# Fitting a minibinder to an archaeal EarA protein

A tyrosine on one of the target's helices was the most distinctive residue of this site, with two helices of the starting binder meeting around it. The target was an EarA family transcriptional activator of the archaellum operon from Methanocella conradii, and the binder was a helical minibinder of 86 residues. All structures and binding effects described here were computed, and none were measured.

Target sequence: MKKKDKNLGREDGNDEELLLSLQSEERRKVYIYLRLIFPAWATISEIAREIKSDYRNVLGALKGDGKRYSKKLALINVDLVEYKKGMLGRYKIYLYRAKRKG

Starting binder: SRAIRELKAFANQVLADAGREYSSGDPEELVRGALEDIFYGYISDAEDELAAEGLLTEKQLNDLVEEMWNTAEERISDFLYRLFNQ

That tyrosine, Tyr55, lay against the binder's Glu36, Asp37 and Trp69. On the target's strands, Leu88 and Tyr91 met the binder's Ile38, and Tyr94 hydrogen-bonded to its Asp45. Each candidate was made from the best design up to that point, called the working design, and compared with it.

## 1. Ser44Phe and Asn62Asp

The binder's Ser44, on helix 2, only grazed the target's Lys63 and Tyr94, while Asn62, on helix 3, brushed Asp65, Gly66 and Lys71. After Ser44Phe and Asn62Asp, the binder was predicted to hold on more tightly, and both were kept.

Phe44 packed against the target's Lys63, Tyr83 and Tyr94, and both Asp62 and the binder's Glu58 formed salt bridges with Lys71. Filling an aromatic patch and pairing a lysine could each have helped.

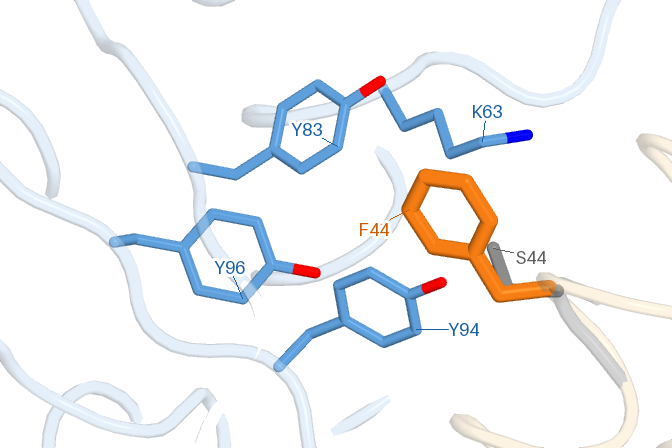
Ser44Phe beside Lys63, Tyr83, Tyr94 and Tyr96, with the old side chain gray, the new one orange and target residues blue. These views use one predicted model apiece and draw its polar contacts as dashes; only those that persist from model to model count as bonds in the text.

## 2. Phe44Leu and Glu58Gln

Phe44 lay on that aromatic patch, and Glu58, on helix 3, paired with the target's Lys71. Phe44Leu and Glu58Gln were expected to lower affinity and were dropped.

Leucine no longer reached the target's Tyr83, and glutamine only skimmed Lys71. The two losses may have added up, but their shares could not be separated.

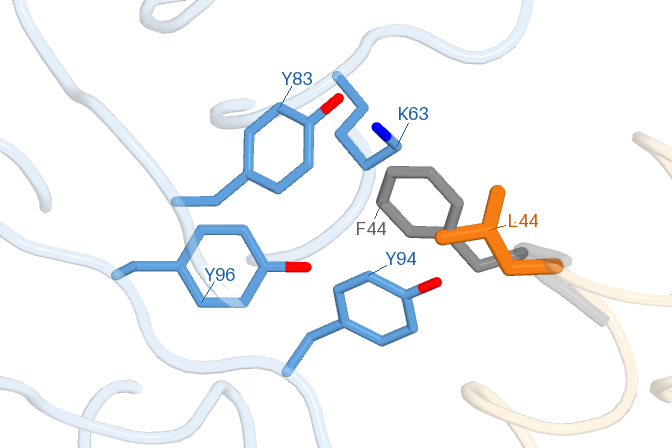
Phe44Leu near the target's Lys63, Tyr83 and Tyr94.

## 3. Leu30Arg and Asp62Tyr

Leu30, on helix 2, rested on the target's Arg49, and Asp62 paired with Lys71. After Leu30Arg and Asp62Tyr, the binder was predicted to bind more loosely, so neither was retained.

Arg30 found no steady partner, and Tyr62 lay on the target's Asp65 and Gly66. The binder's Glu58 also let go of Lys71, and leaving that lysine without an acidic partner was a plausible cost.

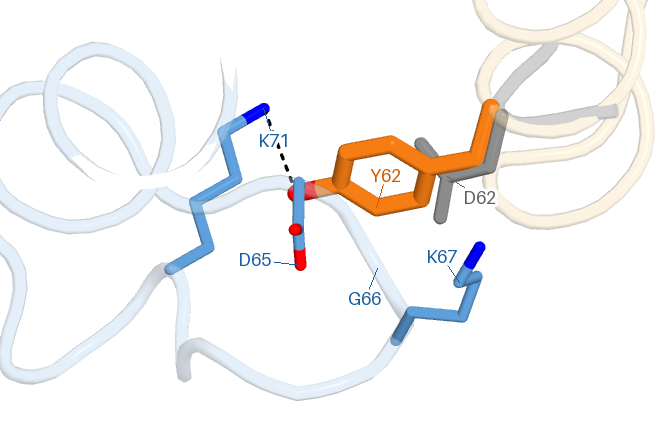
Asp62Tyr by the target's Asp65, Gly66, Lys67 and Lys71.

## 4. Gln13Glu, Ala34Met and Tyr40Asn

Gln13, on helix 1, had no lasting contact. On helix 2, Ala34 grazed the target's Ser45 and Leu88, and Tyr40 leaned on Ile44, Tyr55 and Leu59. The computed effect of Gln13Glu, Ala34Met and Tyr40Asn was positive, and all three entered the working design.

Met34 packed against the target's Leu88, Asn40 hydrogen-bonded to Tyr96, and Glu13 remained free. The binder's Glu47 took over from Glu58 at Lys71. Methionine's longer nonpolar reach may have suited the leucine, though no substitution could be credited alone.

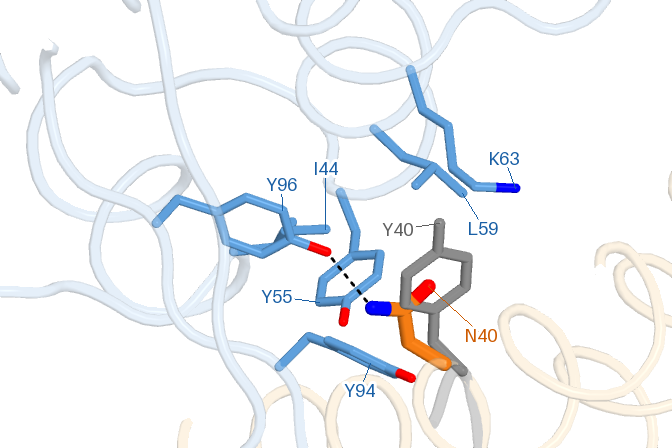
Tyr40Asn among the target's Ile44, Tyr55, Leu59 and Tyr96.

## 5. Glu36Thr, Ile38Gly and Asp45Trp

Along helix 2, Glu36 met the target's Tyr55, Ile38 covered Leu88 and Tyr91, and Asp45 engaged Lys92 and Tyr94. With Glu36Thr, Ile38Gly and Asp45Trp, the modelled interaction was severely undermined, and the candidate was discarded.

Thr36 preserved the packing and backbone hydrogen bond at Tyr55, so suspicion fell on the other two. Glycine gave up the hydrophobic packing and may have loosened the helix. Trp45 lost the salt bridge to Lys92 and the hydrogen bond to Tyr94.

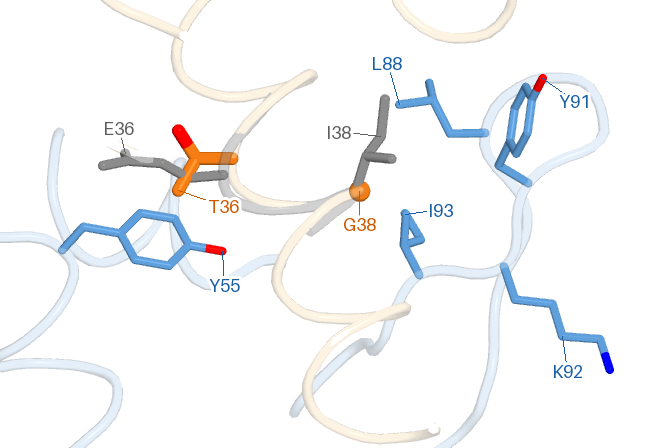
Ile38Gly and Glu36Thr with the target's Tyr55, Leu88 and Tyr91.

## 6. Asp37Ser and Tyr42Thr

Asp37, on helix 2, hydrogen-bonded to the target's Thr43, Ser45 and Tyr55, including the backbone of Ser45. The binder's Tyr42 only brushed Tyr91. Against the working design, Asp37Ser and Tyr42Thr sharply lowered predicted affinity and were not kept.

The binder shifted, bringing Ser37 against the target's Ile93 and its own Ala18 against Trp41, while Thr42 lost touch. Serine was probably too short, and lacked the charge, to replace a carboxylate accepting several hydrogen bonds.

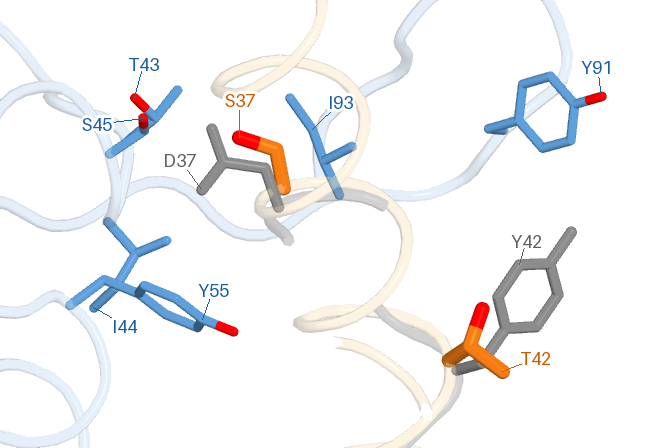
Asp37Ser and Tyr42Thr with the target's Thr43, Ser45, Tyr55, Tyr91 and Ile93.

## 7. Asp17Asn and Glu73Gln

Asp17, on helix 1, grazed the target's Gly89, and Glu73, on helix 3, grazed Arg56. After Asp17Asn and Glu73Gln, the binder was predicted to hold on about as tightly, and the working design stood.

Gln73 packed against and hydrogen-bonded to Arg56, while Asn17 made no steady contact. The added hydrogen bond apparently offered little net gain.

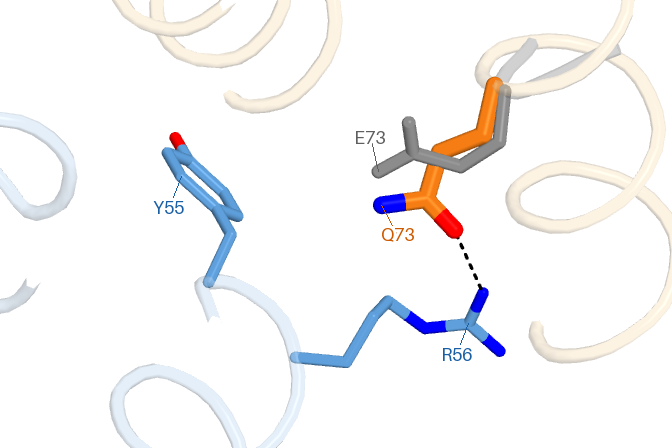
Glu73Gln beside the target's Tyr55 and Arg56.

## 8. Pro27Asp

Pro27 sat in the loop before helix 2, with no steady target contact. Pro27Asp was expected to raise affinity and was carried forward.

Asp27 did not engage the target either, but the binder's Asp17 now formed a salt bridge with Arg90 and both hydrogen-bonded to and packed against Tyr91. The effect seemed indirect: replacing a rigid proline may have let helix 1 settle closer, or the added negative charge may have suited this basic target.

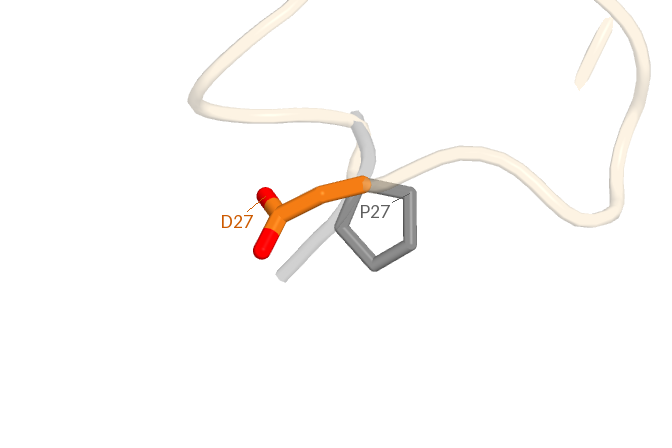
Pro27Asp, with no target residue near enough to be drawn.

## 9. Glu13Gln and Glu21Lys

On helix 1, Glu13 skimmed the target's Tyr91 and Glu21 had no regular partner. After Glu13Gln and Glu21Lys, the binder was expected to bind as before, and neither was adopted.

Gln13 only brushed the target's Arg90 and Tyr91, Lys21 stayed free, and the binder's Asp17 lost its packing on Tyr91. Charge at these peripheral positions appeared to matter little.

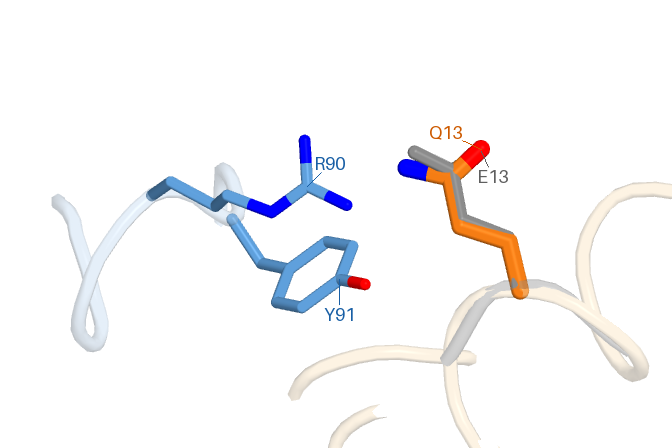
Glu13Gln near the target's Arg90 and Tyr91.

## 10. Glu36Ile and Glu58Lys

Glu36 packed against the target's Tyr55 and hydrogen-bonded to it through the backbone, while Glu58 by now only grazed Lys71. The computed effect of Glu36Ile and Glu58Lys was neutral, so the working design remained.

Ile36 kept only the packing, and Lys58 had no steady contact. The binder's Asp37 lost its hydrogen bonds to Tyr55, perhaps offset by new links from the binder's Gly33 to Ser45 and from its Asp48 to Lys63.

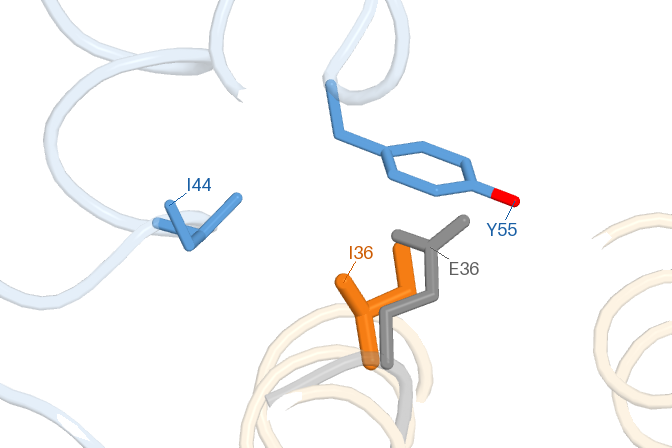
Glu36Ile by the target's Ile44 and Tyr55.

## 11. Val14Met, Leu30Glu and Asp62Gln

Val14, on helix 1, lay against the target's Tyr91, Leu30 against Arg49, and Asp62 paired with Lys71. With Val14Met, Leu30Glu and Asp62Gln, the modelled interaction was essentially undisturbed, and none was kept.

Met14 still met Tyr91, Glu30 lost Arg49, and Gln62 rested on the target's Gly66. Unlike in candidate 3, Lys71 kept an acidic partner, the binder's Glu47, which may explain the tolerance.

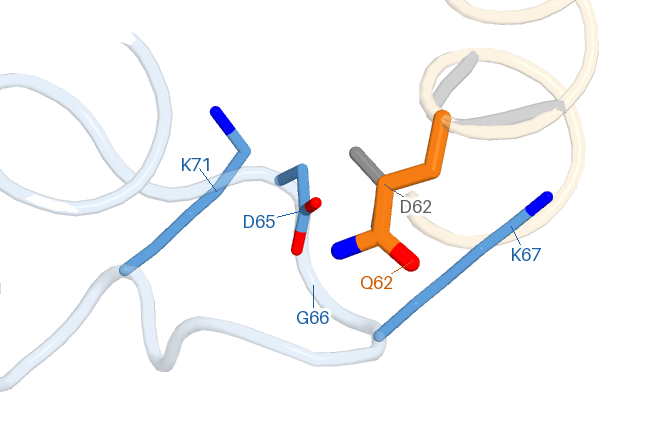
Asp62Gln near the target's Gly66 and Lys71.

## 12. Phe44Met

Phe44 spanned the target's Lys63, Tyr83 and Tyr94. Phe44Met kept predicted affinity at the level of the working design, which retained phenylalanine.

Methionine held Lys63 and Tyr94 but missed Tyr83, suggesting that nonpolar bulk could serve here without a ring. The binder's Glu58 replaced Glu47 at the target's Lys71.

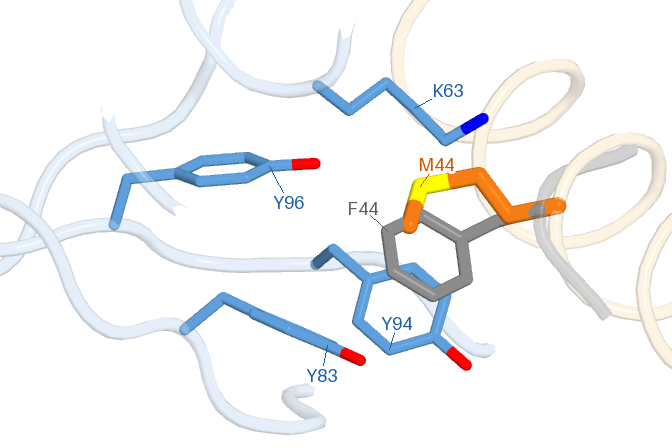
Phe44Met with the target's Lys63, Tyr83 and Tyr94.

## 13. Glu36Lys, Ala52Glu and Glu66Asp

Glu36 met the target's Tyr55, Ala52 on helix 2 had no partner, and Glu66 on helix 3 formed a salt bridge with Lys67. After Glu36Lys, Ala52Glu and Glu66Asp, the binder was predicted to grip about as firmly, and the working design was unchanged.

Lys36 kept the Tyr55 contacts despite its reversed charge, and Glu52 stayed free. Asp66 paired with the target's Arg56 instead, as did the binder's Glu73, seemingly an even trade.

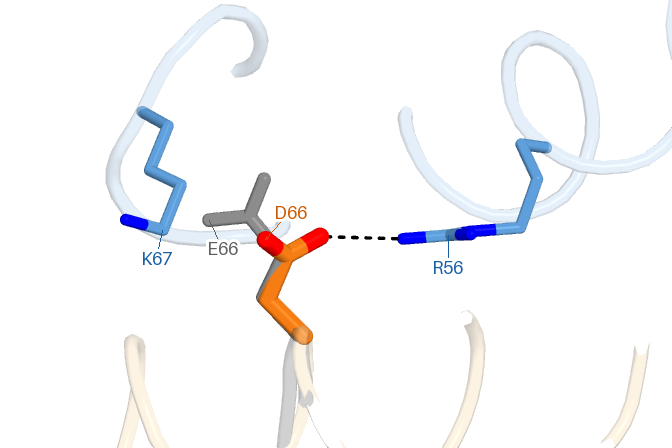
Glu66Asp with the target's Arg56 and Lys67.

## 14. Phe44Tyr and Asp62Asn

Phe44 occupied the aromatic patch, and Asp62 paired with the target's Lys71. Phe44Tyr and Asp62Asn were expected to leave affinity intact and were not taken up.

Tyr44 packed on the same target residues, and Asn62 hydrogen-bonded to Lys71. Both conservative changes appeared to preserve enough of the original chemistry.

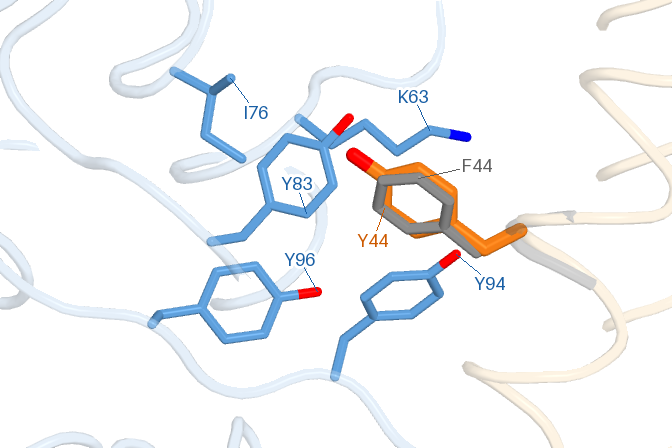
Phe44Tyr among the target's Lys63, Ile76, Tyr83 and Tyr94.

## 15. Asp37Tyr

Asp37 sat within its hydrogen-bond network with the target's Thr43, Ser45 and Tyr55. After Asp37Tyr, the binder was predicted to bind far more loosely, and aspartate stayed.

No reliable binding arrangement emerged, so new contacts could not be assigned. As serine had also fared badly, albeit alongside another substitution, this spot probably required the size and hydrogen bonding of a compact carboxylate.

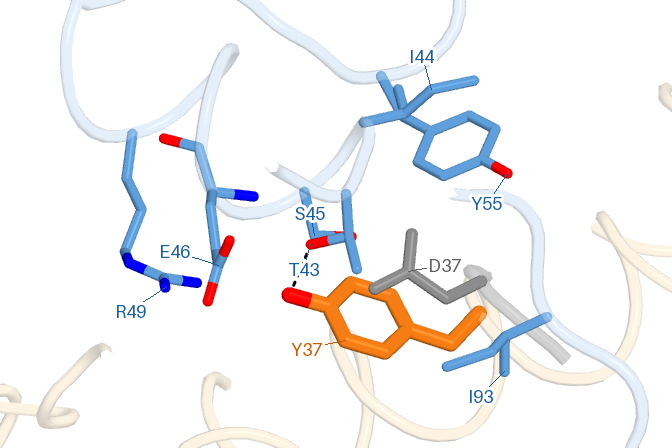
Asp37Tyr with the target's Thr43, Ser45, Arg49 and Tyr55.

## 16. Glu36Asp, Phe44Leu and Glu66Gln

Glu36 lay on the target's Tyr55, Phe44 on Lys63, Tyr83 and Tyr94, and Glu66 paired with Lys67. The computed effect of Glu36Asp, Phe44Leu and Glu66Gln was neutral, and the working design stood.

Asp36 kept its contacts, Gln66 only packed against Lys67, and Leu44 again missed Tyr83. This time the binder's Glu58 paired with Lys71, hinting that leucine alone had not caused the decline in candidate 2, although the background differed.

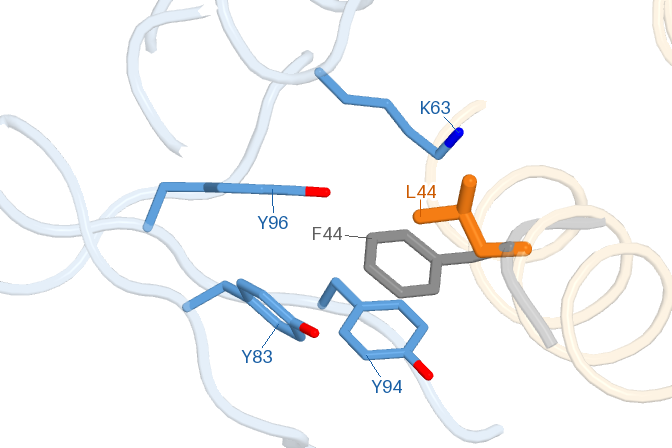
Phe44Leu beside the target's Lys63, Tyr83 and Tyr94.

## 17. Glu13Gln, Ala16Asp and Glu36Tyr

Glu13 brushed the target's Tyr91, Ala16 on helix 1 was free, and Glu36 met Tyr55. With Glu13Gln, Ala16Asp and Glu36Tyr, the modelled interaction was neither reinforced nor undermined, and none was retained.

Gln13 packed against the target's Arg90 and hydrogen-bonded to Tyr91, while Asp16 found no partner. Tyr36 reproduced the Tyr55 contacts, suggesting again that they depended little on side-chain identity.

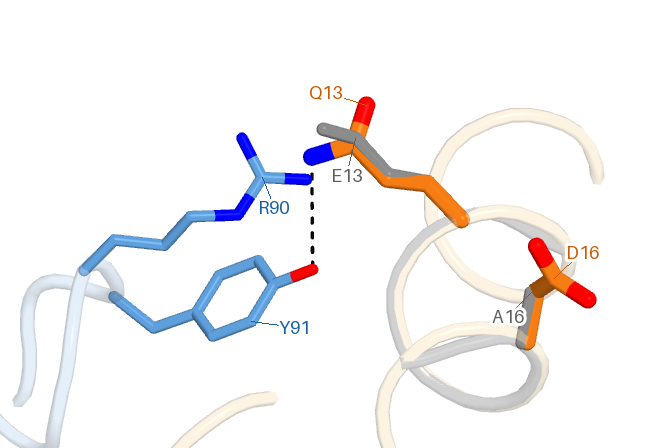
Glu13Gln and Ala16Asp with the target's Arg90 and Tyr91.

## The final design

Candidate 8 was the best overall, carrying Gln13Glu, Pro27Asp, Ala34Met, Tyr40Asn, Ser44Phe and Asn62Asp. It was predicted to bind far better than the starting design, with a confidently modelled interface.

Final binder: SRAIRELKAFANEVLADAGREYSSGDDEELVRGMLEDIFNGYIFDAEDELAAEGLLTEKQLDDLVEEMWNTAEERISDFLYRLFNQ

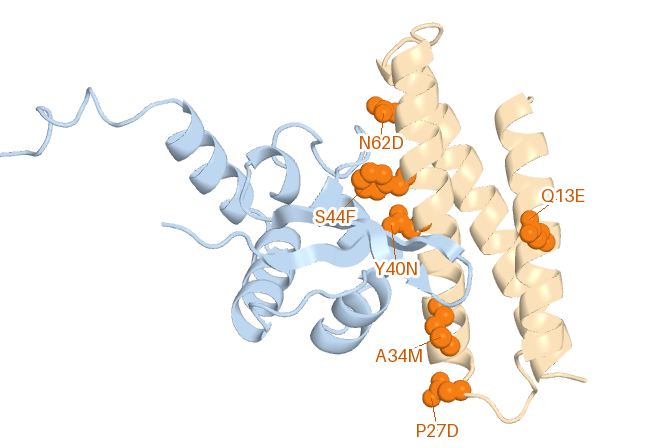
The final complex, with the target pale blue, the binder pale orange and side chains that differ from the start as orange spheres.

## What this target wants from a binder

Above all, the predictions favored aspartate at binder position 37, hydrogen-bonded to the target's Thr43, Ser45 and Tyr55. Around it they favored hydrophobic side chains at 34 and 38 against Leu88 and Tyr91, and an aromatic or bulky nonpolar residue at 44 against Lys63 and Tyr94. The binder's Phe10 on Tyr91 and Trp69 on Tyr55, Arg56 and Leu59 also carried the interface but were never varied.

The best models answered the target's basic residues with acids: Asp17 for Arg90, Asp45 for Lys92, and Glu47, Glu58 or Asp62 for Lys71. Aspartate was preferred to proline at binder position 27, while position 36 accepted varied side chains. The predictions argued against replacing Asp37, combining glycine at 38 with tryptophan at 45, or leaving the target's Lys71 without an acidic partner.